# Review of a minibinder against a Streptomyces carrier domain-containing protein

The target was a carrier domain-containing protein from Streptomyces, or possibly one domain of it.

Target sequence: MQKNAGAEATTLPWLQTTVREVLQLAESEEVAARTLRELAATSLQTVGVQYRILRESAVQVEMSELIGDTTVAELAALIDGRRQSAA

Starting binder: MSKYEEYKKELDEAEKELLEIVEKNKKEREESTEFFKKLREELKNSSPSLFSPILQIAKNLVKETKESYASQ

Every structure and effect described here comes from computational prediction, and none was measured.

## Round 1: E31A

The first mutation trimmed E31, a glutamate on the binder's second helix that rested against target L44, to alanine. The variant came out about level in the prediction, so the starting design remained the parent. A31 only grazed L44, which suggests that the glutamate's charge and its contact there had contributed little.

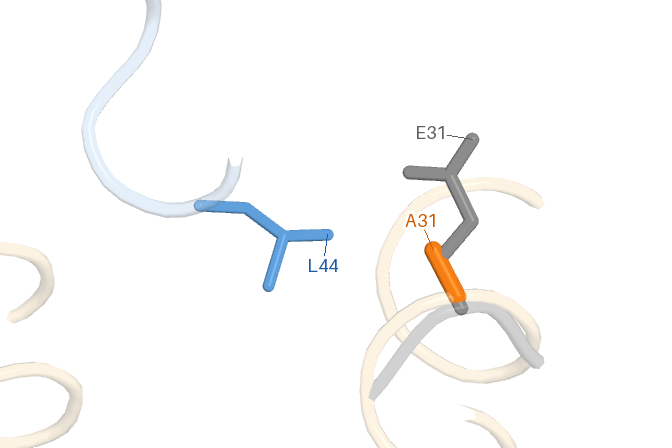
E31A beside target L44, with the old side chain in gray, the new one in orange and the target residue in blue. Throughout, dashed lines are the polar contacts of just the one model drawn; the description keeps to bonds found in a majority of the models.

## Round 2: L61I

On the binder's third helix, L61 sat against target S43, L44 and V47 and was exchanged for its isomer, isoleucine. This put the design far behind the parent in the prediction, and it was dropped. The binder could no longer be placed reliably on the target. Isoleucine branches next to the backbone and suits helices less well, so the site probably depended on leucine's shape as well as its hydrophobicity.

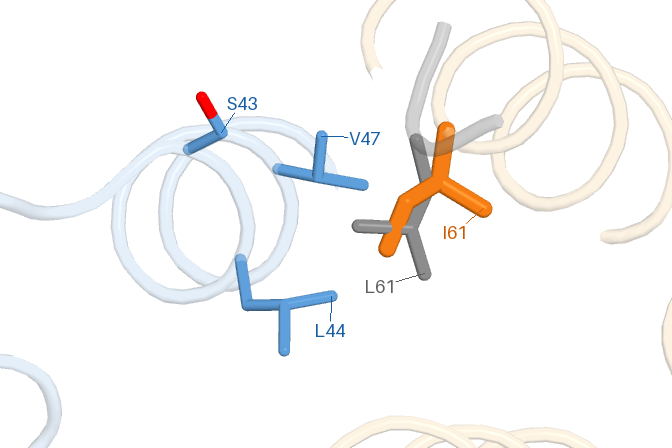
L61I with target S43, L44 and V47.

## Round 3: P48E

Binder P48, early in the third helix, had no consistent contact with the target and was changed to glutamate. The mutant came out ahead in the prediction and became the parent. E48 made no lasting contact either, so the contacts do not explain the gain. One possibility is an effect on the binder's own fold, since a negative charge is often favorable near a helix's N-terminus.

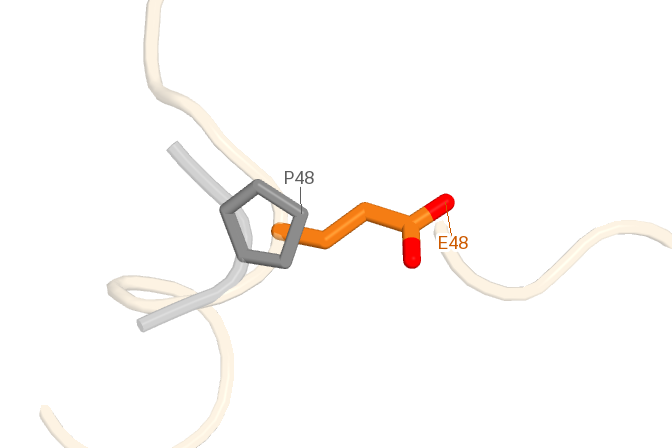
P48E, with no target residue near enough to be drawn.

## Round 4: E64F

Phenylalanine replaced E64, a third-helix binder residue that lay against target M63 and shared a backbone hydrogen bond with target S43. The prediction placed this variant behind the parent, and it was not kept. F64 reached target S43, T46, M63 and I67, while binder E42 gained a salt bridge with target R55. The added contacts did not make a better design, perhaps because the rigid ring was too bulky to settle into this patch.

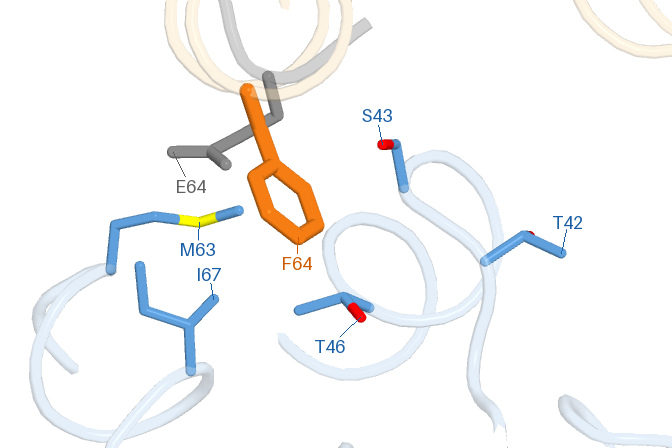
E64F among target T42, S43, T46, M63 and I67.

## Round 5: E64L

The same binder glutamate, with its contact to target M63 and backbone hydrogen bond to target S43, was next changed to leucine. E64L came out ahead in the prediction and joined P48E in the parent. L64 nestled against target T46, M63 and I67. This largely nonpolar patch likely suited a hydrocarbon better than a carboxylate, provided the side chain was smaller and more adaptable than phenylalanine.

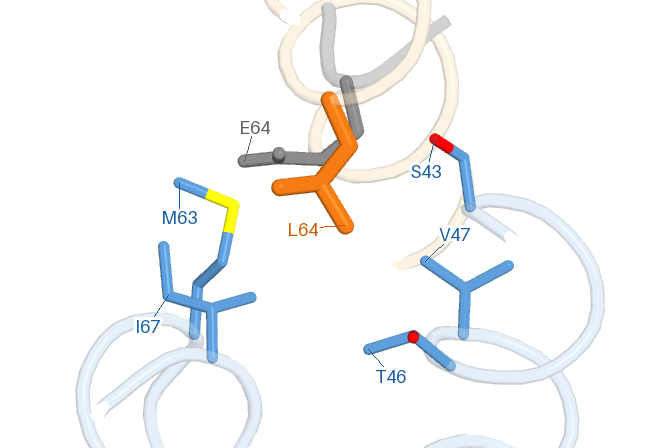
E64L among target S43, T46, V47, M63 and I67.

## Round 6: F35V

From the binder's second helix, F35 spanned target L44, V47, G48 and Y51 before being reduced to valine. The result fell far behind in the prediction and was discarded. No dependable bound arrangement emerged. Glycine leaves a hollow on a helix surface that a ring can cover, and valine was probably too short to fill the space over G48 or bridge its neighbors.

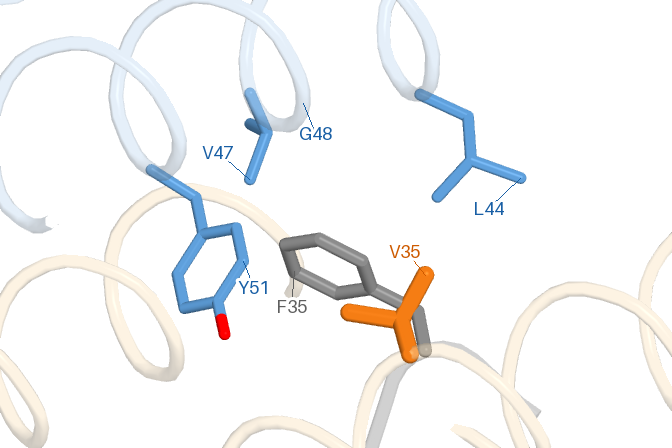
F35V facing target L44, V47, G48 and Y51.

## Round 7: P53W

Binder P53, in the third helix, touched target L54 and the target loop residue Q60, and was mutated to tryptophan. In the prediction this design trailed the parent by a wide margin, so proline stayed. W53 contacted target Q50, L54 and Q60, but binder I57 lost its hold on target L54. The large indole may have acted as a wedge, disturbing the packing one helical turn away.

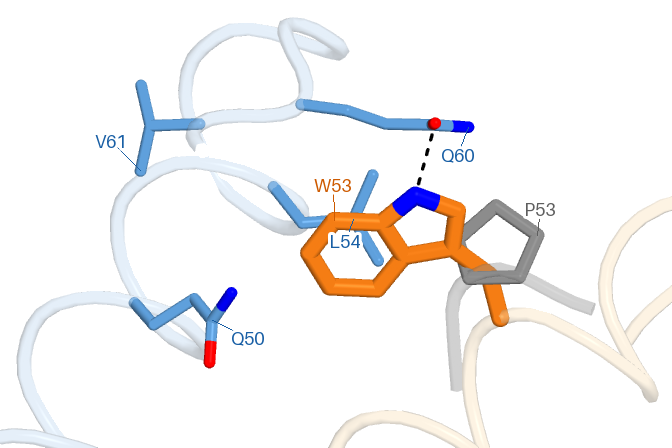
P53W with target Q50, L54, Q60 and V61.

## Round 8: P53A

Alanine was then tried in place of the same proline, next to target L54 and Q60. It finished roughly even with the parent in the prediction and was not adopted. A53 kept the L54 contact and gave up Q60. Taken with P53W, this suggests that small size mattered more here than the proline ring or the contact with the loop.

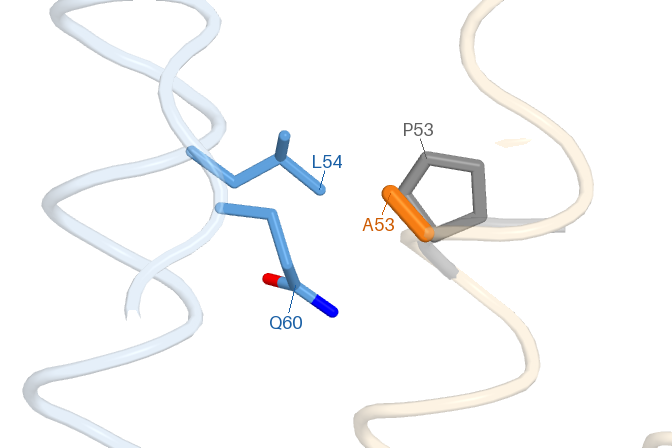
P53A with target L54 and Q60.

## Round 9: L39V

L39, on the binder's second helix, leaned on target Y51 and was shortened to valine. The variant came out far behind in the prediction, leaving the parent unchanged. V39 had no persistent contact with the target, and binder F35 lost its contact with target G48. Leucine's reach seems to have served both to engage the tyrosine and to keep the nearby phenylalanine seated.

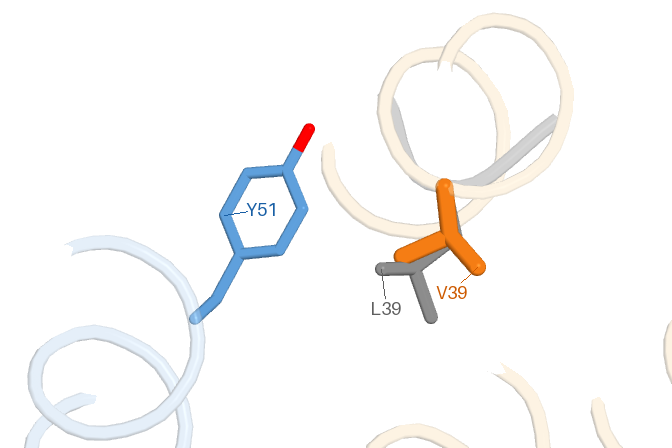
L39V beside target Y51.

## Round 10: N60L

Binder N60, in the third helix, formed a hydrogen bond with target Q50 and lay against target M63. Replacing it with leucine sent the design far behind in the prediction, and the mutation was rejected. The modelled complex was too uncertain for new contacts to be read. Leucine is close to asparagine in size, but its side chain cannot form hydrogen bonds, so loss of the pairing with Q50 is the likely cause.

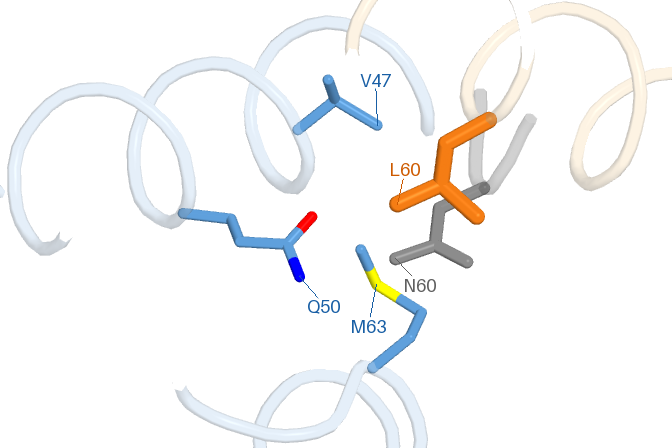
N60L with target V47, Q50 and M63.

## Round 11: E42L

Leucine was substituted for E42, a second-helix binder residue that touched target Y51. The prediction put this design ahead, and the parent now carried E42L/P48E/E64L. L42 lay against both Y51 and R55 of the target, and binder K38 also came into contact with Y51. Leucine plausibly made a better neighbor for the aromatic ring and the aliphatic stem of the arginine, helping to enclose Y51.

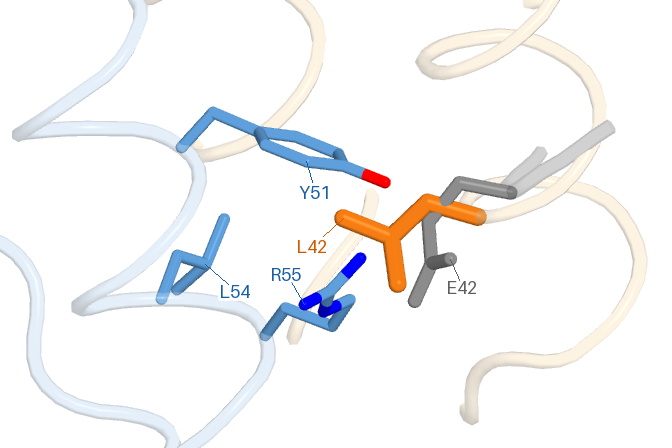
E42L with target Y51, L54 and R55.

## Round 12: E10K

This mutation reversed the charge of E10, which sat on the binder's first helix without any regular target contact. Predicted standing hardly moved, and the parent was retained. K10 also stayed clear of the target, consistent with a position where the sign of the charge mattered little.

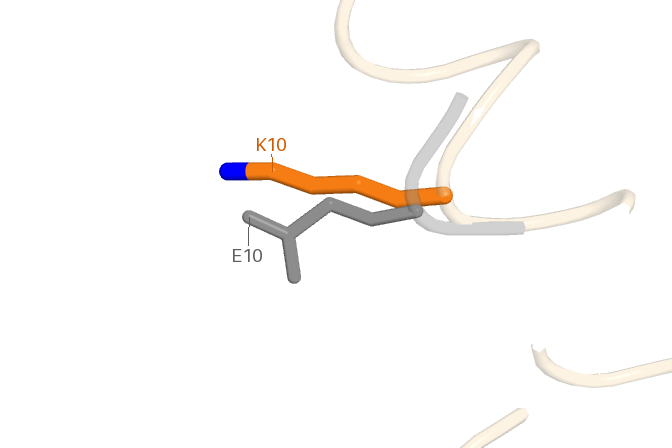
E10K, with no target residue within drawing range.

## Round 13: S32F

Binder S32, a second-helix residue with no sustained target contact, was enlarged to phenylalanine. The variant came out neither ahead nor behind in the prediction and was set aside. F32 reached target L44, while a backbone hydrogen bond that the parent made between binder L64 and target S43 disappeared. The two changes may have offset each other, or both may have been minor.

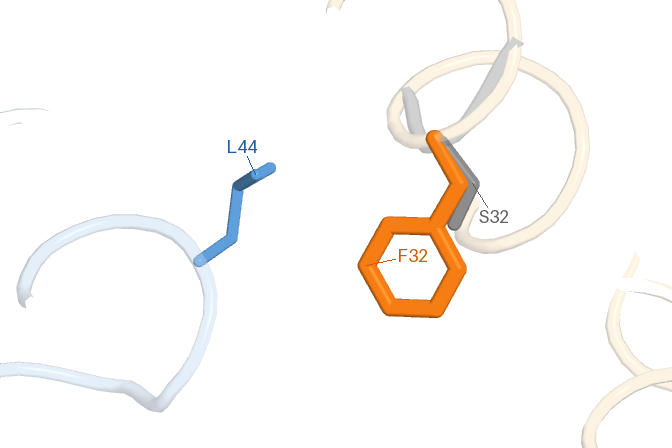
S32F beside target L44.

## Round 14: S68A

Toward the end of the binder's third helix, S68 brushed target S43 and was changed to alanine. The prediction showed essentially a tie, so serine was kept. A68 made the same glancing contact, implying that the hydroxyl did little at this edge of the interface.

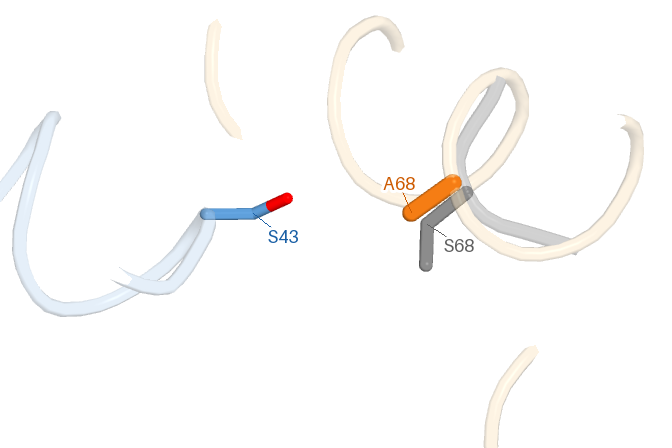
S68A near target S43.

## Round 15: K63S

Binder K63, on the third helix, lay along target M63 and was cut back to serine. This design stayed on a par with the parent in the prediction and was not carried forward. S63 scarcely reached the methionine, and the backbone hydrogen bond between binder L64 and target S43 was lost. Neither interaction appears to have been essential, possibly because binder N60 and L64 still covered target M63.

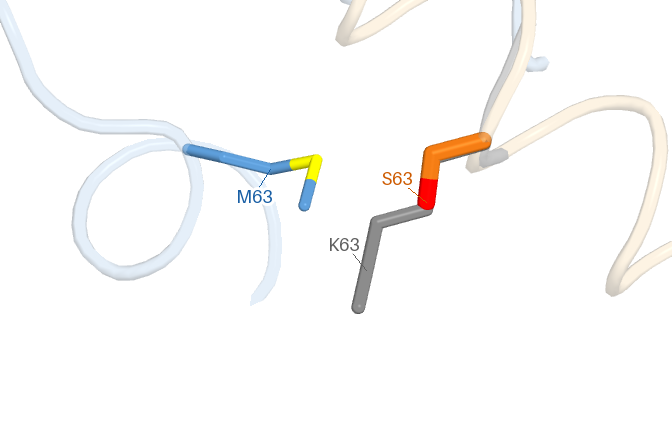
Binder mutation K63S beside target M63.

## Round 16: E31F

Binder E31, still resting on target L44, was this time replaced by phenylalanine. The mutant came out behind in the prediction, and the parent stood. F31 made no stable contact with the target. Binder F35 lost target L44 and G48, and binder L61 lost target S43. At the other end of the interface, binder L42 and I54 picked up target L54, and binder L50 met target A58. Since alanine had been tolerated here, the ring's bulk probably tipped the binder away from the L44 end of the site.

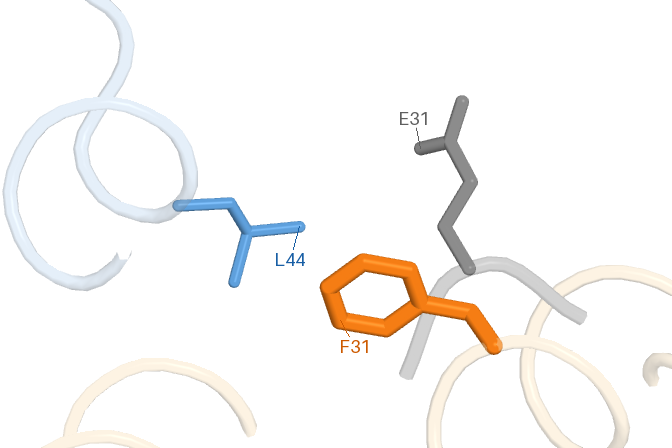
E31F with target L44.

## Round 17: M1S

The binder's N-terminal M1, in a loop with no enduring target contact, was changed to serine. The two designs ran about even in the prediction, and methionine was retained. S1 did not engage the target either, as might be expected for a loose chain end.

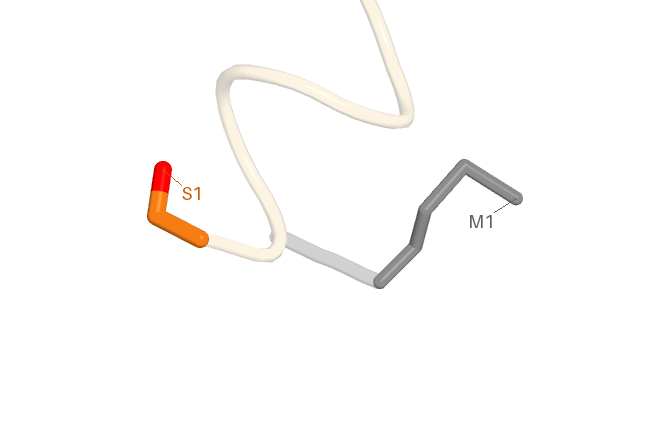
M1S, with the old binder laid onto the new pose and no target residue close enough to be drawn.

## Final design: E42L/P48E/E64L

The best design was the parent established in round 11. It came out far ahead of the starting binder in the prediction, and its interface was modelled with confidence.

Final binder: MSKYEEYKKELDEAEKELLEIVEKNKKEREESTEFFKKLRELLKNSSESLFSPILQIAKNLVKLTKESYASQ

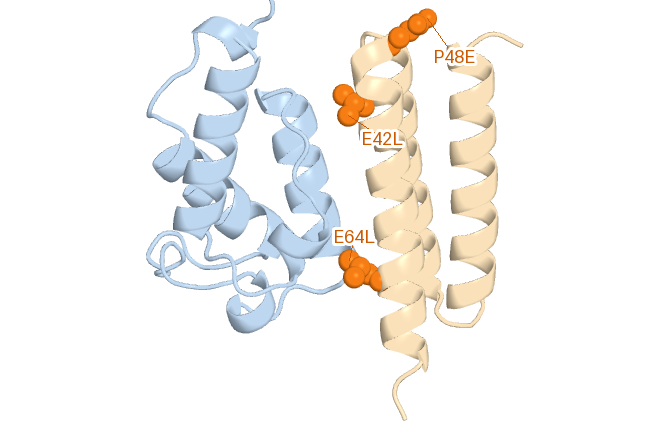
The whole final complex, with the target in pale blue, the binder in pale orange and the side chains of E42L/P48E/E64L as orange spheres.

## What the predictions favor against this target

The predictions favored a mostly nonpolar face, formed by the binder's second and third helices, laid over the target's helical stretch from S43 to R55 and extending to target M63 and I67. At its center they preferred a large ring at binder F35, over target G48, and leucines at binder positions 39 and 61, against target Y51 and target S43, L44 and V47 respectively. Binder I57 also sat centrally, on target Q50, Y51 and L54, but was never varied. Binder N60 was the polar exception, apparently needed as a hydrogen-bond partner for target Q50.

Around that center, leucine was favored over glutamate at binder position 42, beside target Y51 and R55, and at binder position 64, beside target T46, M63 and I67. Glutamate was favored over proline at binder position 48 without any direct contact to explain it. Binder position 53 accepted a small residue, either proline or alanine, and the single substitutions tried at binder positions 1, 10, 32, 63 and 68 made little difference.

On the binder, the predictions argued against β-branched replacements at 35, 39 and 61, against losing the amide at 60, and against bulky aromatics at 31, 53 and 64. Those aromatic variants each created new contacts and still came out behind, so the predictions appear to favor side chains that fit the available space and leave the central packing undisturbed.